Student: The binder covers a surface of the ribonuclease P protein component where a helix lies beside several strands and their neighboring loops.

The target sequence is MGAPRRQRFDRSQRLLTAAAFDAVYKRRIRVVDDCFAVNGAPNDVGHARLGLSIGAKAVGNAVARNRVKRVVRESFRRIAPELGAIDVVVGARNGARTAHNAQLRESLDGLWRKIQKRCAVS

The starting binder is DEEARRELREAERRLREAFTRFIDRIRRSPDPEAAAAKYLRKFYELVFELMTLLDDDEEVADEFDRLFDGLRERLSAAIEEILRESQ

Structure prediction before any mutation:
């Protein structure tokens, strides 16, 4: 087993394969607000996993992109035990460019609840 | 509307450029099977990024979906051919 220090959260929490991303894409379950879009799908691995699709165009520059990615990962890590067996992919929208960290966290808190609810209705 | 169309043309350009670049990298890789898995995943990551940028216009989003479906099929076929040639 390799060293776990390469990532700020466990590899088991990451969406790592094209098949997993494709499954999320095909389910067409999506929630959005001004800062983020979250796509989701139920999974068979028994715990939540996160994929990121945050581009520099949406958030401005590399420093801003790294800040937004950090906020998303930290928010996901806190909620993941409650999310259950769903995969989520988070993309940044234009509103994330000008939002400070508290606004980003508030946005994600709402979106996690919505995507969880949508994925449970199956 | 006019801005959404401009964003769609840019997204198409980015997706087609990534398609070409990823196929080239897979073909040149010493382990094409591992490279294919990696770059197919990166292609999906780009697709989700572009979808998010195009979310505000349903007609543009639908057009992007059709573009992606076509490119996905072509990417899969190209990867299969590369892997067959490497046997």
């Amino acid at each position: 087993m390799g060293a776990p220090r390469r990532q700020r959260f466990d590899r088991s929490q990451r969406l790592l394969t094209a098949a997993a991303f494709d499954a999320v894409y095909k389910r067409r379950i999506r929630v959005v607000d001004d800062c983020f879009a979250v796509n989701g799908a139920p999974n068979d691995v028994g715990h939540a996993r996160l994929g990121l699709s945050i581009g520099a165009k949406a958030v401005g520059n590399a420093v801003a992109r790294n800040r937004v990615k950090r906020v998303v990962r930290e928010s996901f890590r806190r909620i993941a035990p409650e999310l259950g067996a769903i995969d989520v992919v988070v993309g940044a929208r234009n509103g994330a460019r000008t939002a400070h960290n508290a606004q980003l966290r508030e946005s994600l808190d709402g979106l996690w609840r919505k995507i969880q609810k949508r994925c449970a209705v199956s | 509307d006019e801005e959404a169309r401009r964003e769609l043309r840019e997204a198409e350009r980015r997706l087609r450029e990534a398609f070409t670049r990823f196929i080239d990298r897979i073909r040149r890789s010493p382990d094409p099977e591992a490279a294919a898995a990696k770059y197919l995943r990166k292609f999906y990551e780009l697709v989700f990024e572009l979808m998010t940028l195009l979310d505000d216009d349903e007609e543009v989003a639908d057009e992007f979906d059709r573009l992606f479906d076509g490119l996905r099929e072509r990417l899969s076929a190209a990867i299969e051919e590369i892997l067959r040639e490497s046997q």

What does that surface offer?

Tutor: A nonpolar patch formed by the target's Phe21, Val24, Tyr25 and Val89, bordered by its Asp22, Arg28, Arg30 and Arg93. The binder lays its second helix across the patch, with its third alongside. All structures and outcomes here are model predictions, so experiments might show something different.

Student: The first trial makes the replacements R41Y, F48L and E49L. What do the original residues touch?

Tutor: Binder Arg41 hydrogen-bonds to the target's Leu16 backbone and lies against Thr17 and Phe21. Binder Phe48 sits among the target's Phe21, Val24, Tyr25, Asn39 and Val89, while binder Glu49 meets target Ser53 and Gly55. Predicted binding is greatly reduced, and no reliable pose emerges. Leucine may underfill the patch, but any of the three could be responsible.

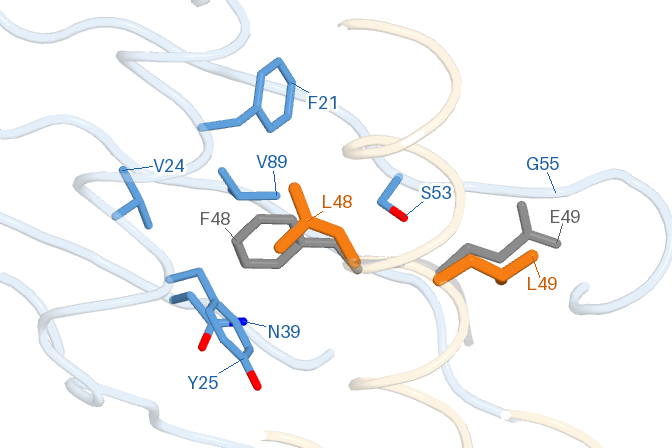
F48L and E49L near target Phe21, Tyr25, Ser53 and Gly55, with old side chains gray, new ones orange and target residues blue. Each close-up shows one of several predicted models, with close polar atoms joined by dashes; the text counts only contacts that most of the models share.

Student: What about T52R alone? Binder Thr52 rests against the target's Gly91 and Arg93.

Tutor: It is strongly disfavored by the calculation, which cannot place the binder with confidence. Arginine is probably too long for this spot, and it would bring positive charge close to target Arg93.

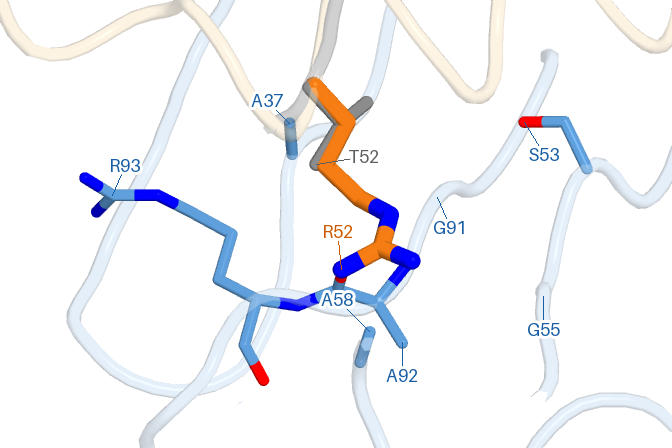
T52R, overlaid on the earlier pose, near target Gly91 and Arg93.

Student: Next come L53E, D65V and R72H. Binder Leu53 grazes target Ala58, binder Asp65 bonds to target Tyr25 and Arg28, and binder Arg72 pairs with target Asp22.

Tutor: The modelled interface deteriorates severely, leaving no trustworthy pose. Valine cannot make a salt bridge and histidine is usually neutral, so lost charge pairing is plausible, though the effects cannot be separated.

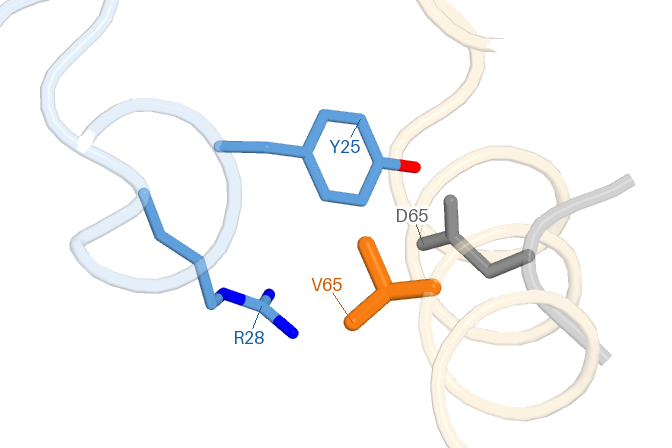
D65V beside target Tyr25 and Arg28.

Student: Binder Phe68 leans on target Tyr25. How does F68M fare?

Tutor: Predicted binding is reduced. Methionine still reaches Tyr25, and binder Val47 now packs there too, while binder Glu49 loses target Ser53. A rigid phenyl ring may support the tyrosine better than a flexible chain.

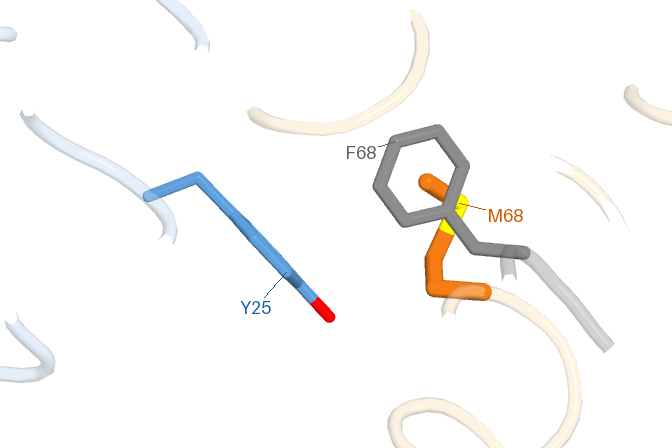
F68M beside target Tyr25.

Student: And E45W, where the binder's glutamate lies against target Phe21?

Tutor: The calculation disfavors it. Tryptophan keeps Phe21 and adds hydrogen bonds involving the backbone, to target Leu52 and Ser53. Binder Glu49 gains a backbone bond to Ser53 but stops packing on it and Gly55. The bulky ring may disturb the neighboring fit more than the new bonds repay.

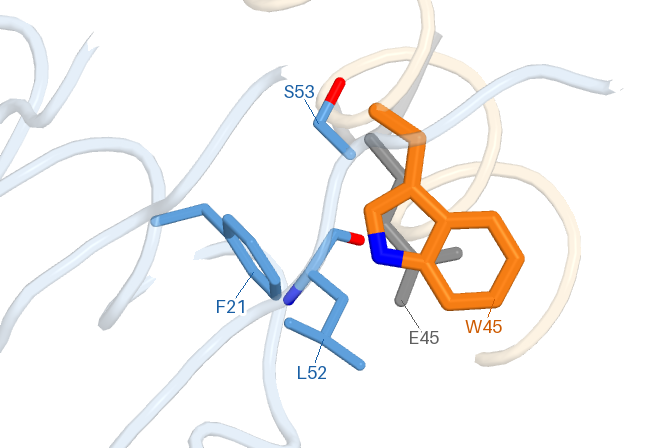
E45W among target Phe21, Leu52 and Ser53.

Student: Now Y44A, L53Q and R72P. Binder Tyr44 covers the target's Ala18 and Phe21 and hydrogen-bonds to Asp22. Binder Arg72 shares that aspartate, and binder Leu53 brushes target Ala58.

Tutor: Predicted binding is sharply reduced, with no dependable pose. Both partners of Asp22 disappear, and proline may distort the third helix. Either could contribute.

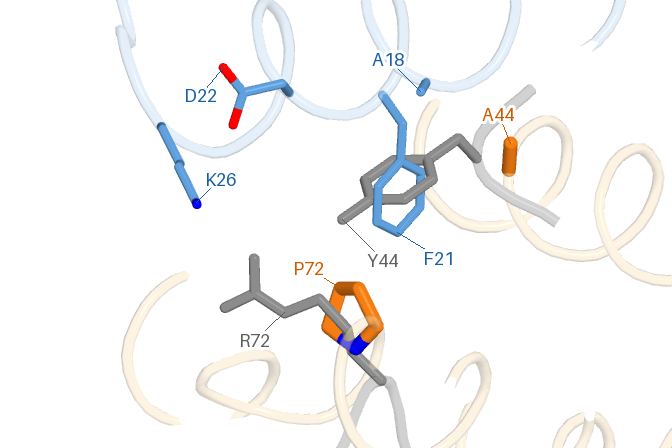
Y44A and R72P near target Ala18, Phe21 and Asp22.

Student: Take Y44N, V47M and L53R. Binder Tyr44 has those same partners, and the binder's Val47 and Leu53 only skim target Tyr25 and Ala58, respectively.

Tutor: This set is heavily disfavored by the calculation, and the binder's placement is uncertain. Asparagine probably cannot replace the ring's packing, but this trial cannot judge any replacement individually.

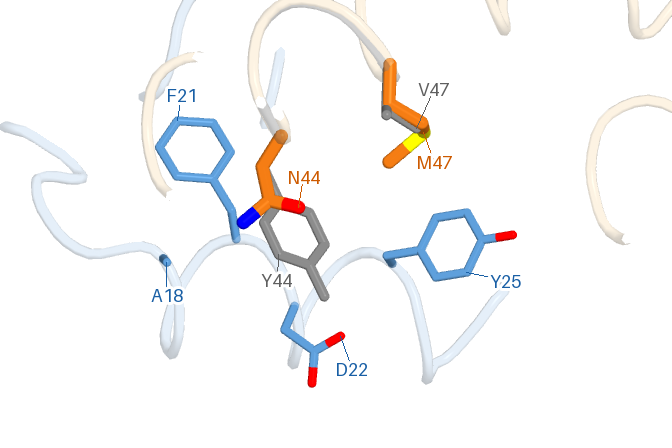
Y44N and V47M, overlaid on the earlier pose, near target Phe21, Asp22 and Tyr25.

Student: What happens with E45Q, again at the binder glutamate touching target Phe21?

Tutor: The modelled interface improves, and this design becomes the baseline. Glutamine retains Phe21 and hydrogen-bonds to the target's Leu52 backbone. Its amide can donate a bond that a charged glutamate cannot. Tryptophan bonds there too, so the advantage probably lies in doing so without extra bulk.

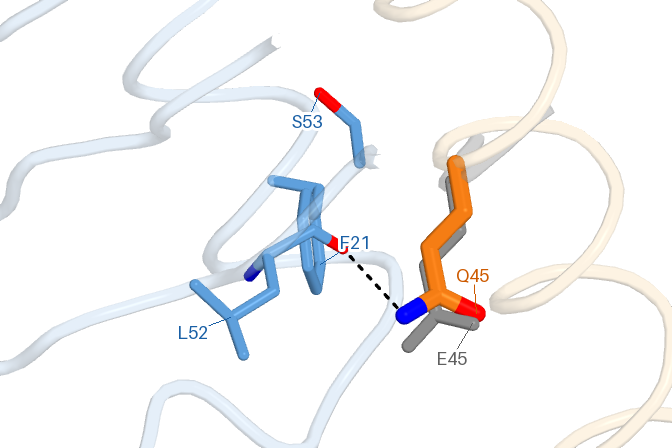
E45Q among target Phe21, Leu52 and Ser53.

Student: On that baseline, what does M51W do? Binder Met51 contacts target Tyr25.

Tutor: Predicted binding is reduced. Tryptophan keeps Tyr25, reaches target Arg28 and makes a backbone hydrogen bond with target Arg30. These added contacts do not explain the decline.

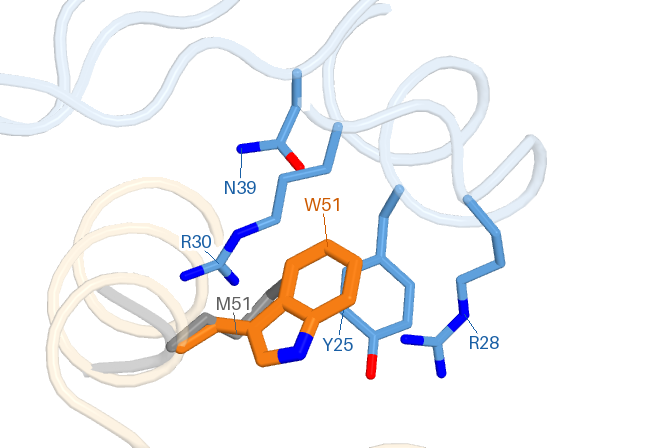
M51W near target Tyr25, Arg28 and Arg30.

Student: Then T52A. In the baseline, binder Thr52 touches the target's Ala37 and Arg93.

Tutor: It is favored by the calculation and joins E45Q in the baseline. Alanine nestles against target Gly91 and makes a backbone hydrogen bond with Arg93. The binder's Gln45 and Met51 gain backbone bonds with target Ser53 and Arg30, respectively, although binder Asp56 loses its salt bridge to Arg93. A small side chain seems to let the helix settle closer, which also fits the arginine result.

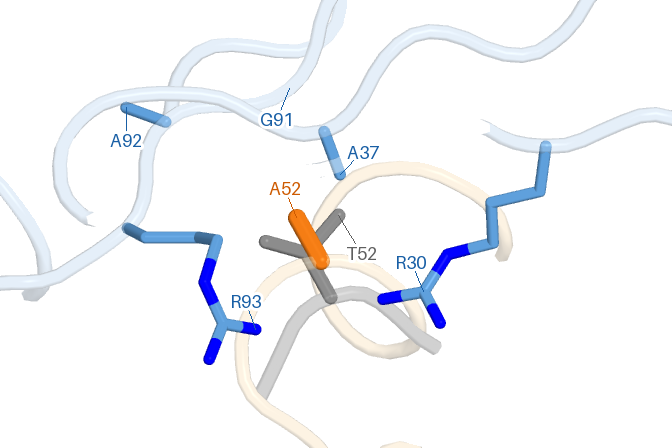
T52A near target Ala37, Gly91 and Arg93.

Student: How about E10A, L40I and F48Y? Binder Glu10 pairs with target Lys57, binder Leu40 touches target Ala18, and binder Phe48 fills the nonpolar patch.

Tutor: The modelled interface deteriorates. Alanine gives up the salt bridge, while isoleucine keeps Ala18. Tyrosine hydrogen-bonds to the backbone of target Phe21 and Tyr25 but loses Val24. The hydroxyl may fit awkwardly, or the missing charge pair may matter.

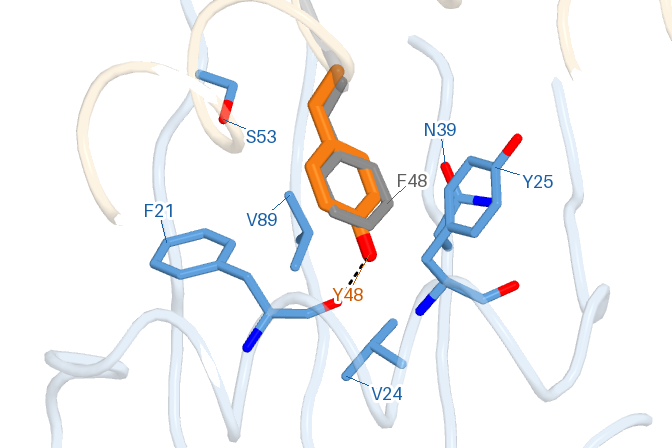
F48Y among target Phe21, Val24, Tyr25, Asn39 and Val89.

Student: Consider D56E, D65Y and R74Q. Binder Asp56 now pairs with target Arg30, binder Asp65 bonds to target Tyr25 and Arg28, and binder Arg74 has no lasting contact.

Tutor: Predicted binding is essentially unchanged, so the baseline stays. Binder Glu56 touches target Val32, and Gln74 remains free. Binder Tyr65 packs against Tyr25 and Arg28, while binder Asp69 takes over the bonds to both, which may compensate.

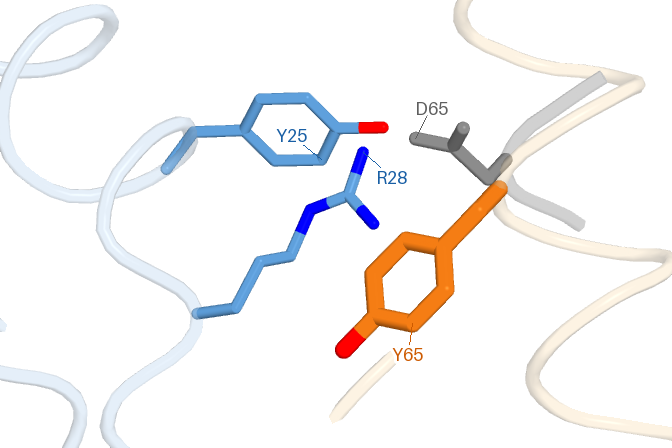
D65Y beside target Tyr25 and Arg28.

Student: What of F48I, E49D and R72K? Binder Phe48 occupies the patch, binder Glu49 meets target Ser53 and Gly55, and binder Arg72 starts out paired with target Asp22.

Tutor: The calculation strongly disfavors them and finds no convincing pose. Both charges are preserved, so suspicion falls on losing the aromatic ring, though the shorter charged side chains could also matter.

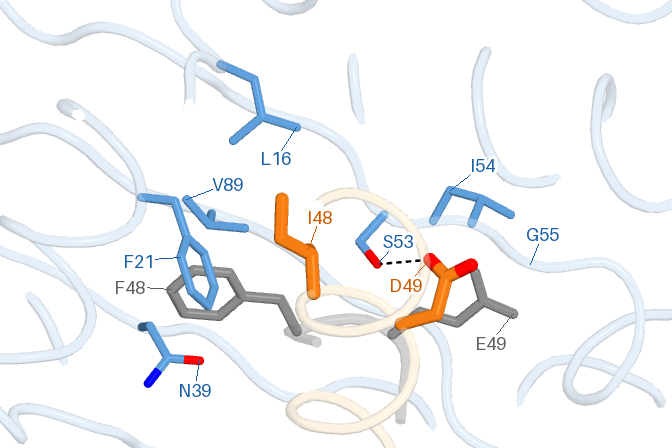
F48I and E49D near target Phe21, Ser53, Gly55 and Val89.

Student: And D56E by itself, at the binder aspartate paired with target Arg30?

Tutor: The modelled interface is about as good as before. Glutamate keeps the salt bridge, suggesting that this loop can accommodate the extra length.

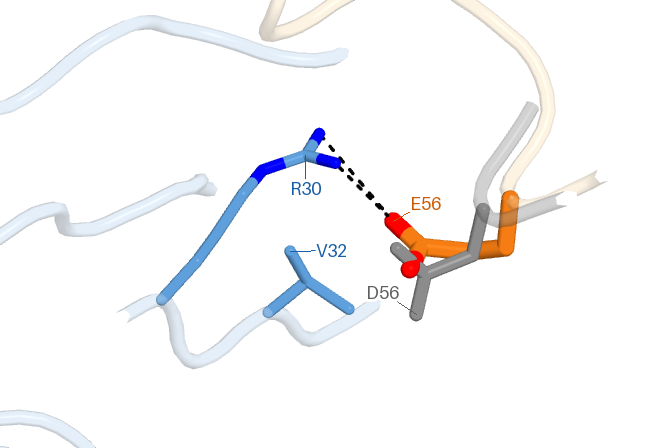
D56E near target Arg30 and Val32.

Student: Binder Arg13 sits near target Lys57, another positive charge. What does R13K do?

Tutor: Predicted binding is practically unchanged. The lysine makes no persistent target contact, so any repulsion it relieves is probably weak.

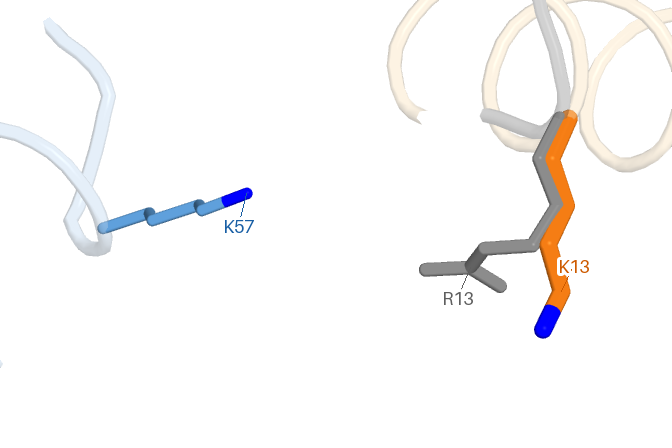
R13K near target Lys57.

Student: Suppose D56W replaces the binder aspartate that pairs with target Arg30.

Tutor: The calculation is largely indifferent. Tryptophan lies against Arg30, and binder Asp55 gains a salt bridge to target Arg93 as binder Leu53 loses contact with it. The position appears not to require an acid.

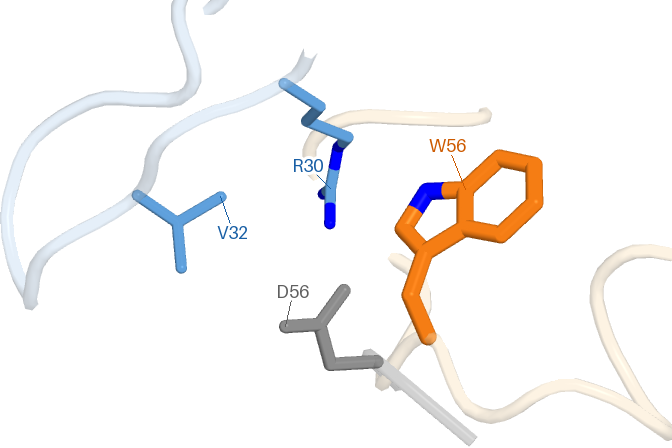
D56W near target Arg30 and Val32.

Student: Now R14E, F48Q and F68Y. Binder Arg14 is near the like-charged target Lys57, binder Phe48 sits in the patch, and binder Phe68 touches target Tyr25.

Tutor: Predicted binding is greatly reduced. Binder Glu14 pairs with Lys57, and binder Tyr68 keeps Tyr25 and bonds to target Asp22, which binder Tyr44 stops doing. Binder Gln48 bonds to target Asn39 and retains Val89 but loses Phe21, Val24 and Tyr25. That lost packing is a likely cause, though it is not isolated.

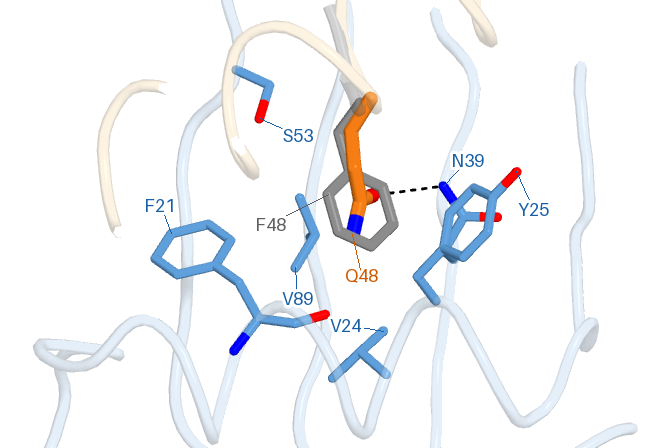
F48Q among target Phe21, Val24, Tyr25, Asn39 and Val89.

Student: What about V47M, D55P and A61F? Binder Val47 now packs against target Tyr25, while the binder's Asp55 and Ala61 have no stable contacts.

Tutor: The modelled interface improves, and all three enter the baseline. Binder Met47 keeps Tyr25, binder Phe61 reaches target Arg30, and binder Pro55 stays clear of the target. Binder Met51 loses Tyr25 and its bond to Arg30, and binder Asp56 trades Arg30 for target Val32. Added packing or a stiffer loop could help, but the credit belongs to the set.

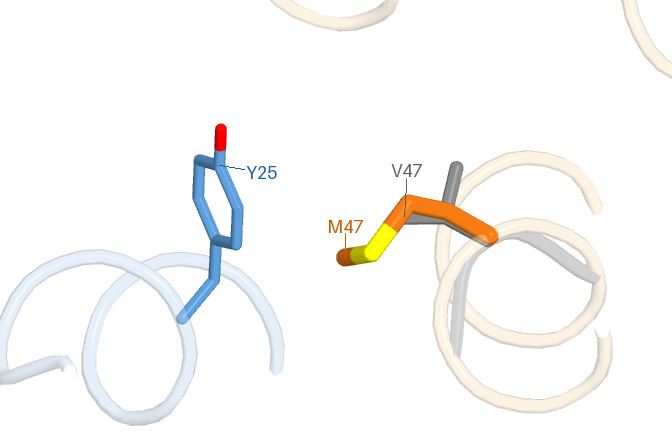
V47M beside target Tyr25.

Student: With binder Asp56 now against target Val32, how does D56E fare?

Tutor: Predicted binding is about unchanged, and the baseline stands. Glutamate also touches Val32, while binder Asp65 loses its packing against target Arg28. Again, the loop seems tolerant.

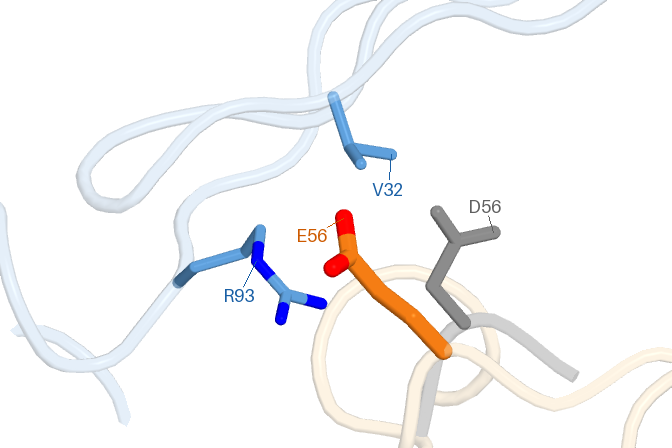
D56E near target Val32 and Arg93.

Student: Which design is best overall?

Tutor: The one carrying E45Q, V47M, T52A, D55P and A61F. Its predicted binding is greatly improved over the start, and its interface is modelled with confidence.

Its sequence is DEEARRELREAERRLREAFTRFIDRIRRSPDPEAAAAKYLRKFYQLMFELMALLPDDEEVFDEFDRLFDGLRERLSAAIEEILRESQ

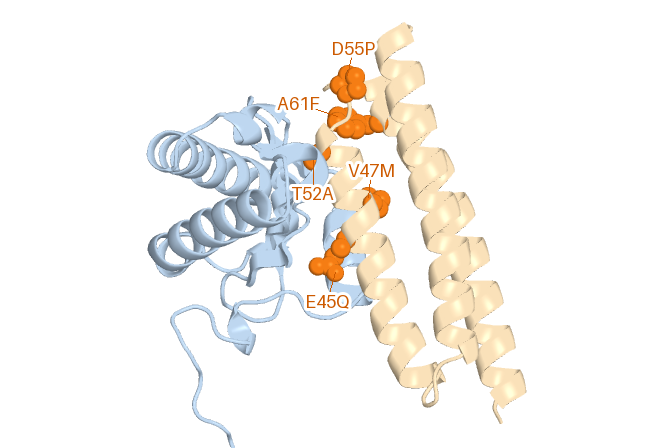
The final complex, with the target pale blue, the binder pale orange and side chains that differ from the start as orange spheres.

Student: So what does this target want from a binder?

Tutor: The predictions favor nonpolar cover for the target's Phe21 and Tyr25, supplied by the binder's Tyr44, Phe48 and Phe68. Phenylalanine is preferred to methionine at binder position 68. Every variant replacing Tyr44 or Phe48 is disfavored, though always with other replacements present. Where the binder approaches the target's backbone, the predictions favor a modest hydrogen-bond donor, Gln45, and a small residue, Ala52.

Around the rim, the best design keeps binder Arg41 at the target's Leu16 backbone, binder Asp65 and Asp69 at target Arg28, and binder Glu10 at target Lys57. Its Met47, Pro55 and Phe61 are favored as a group, while binder position 56 tolerates acidic or aromatic side chains. The predictions argue against tryptophan at binder positions 45 and 51, arginine at 52, and giving up nonpolar packing for extra polar bonds.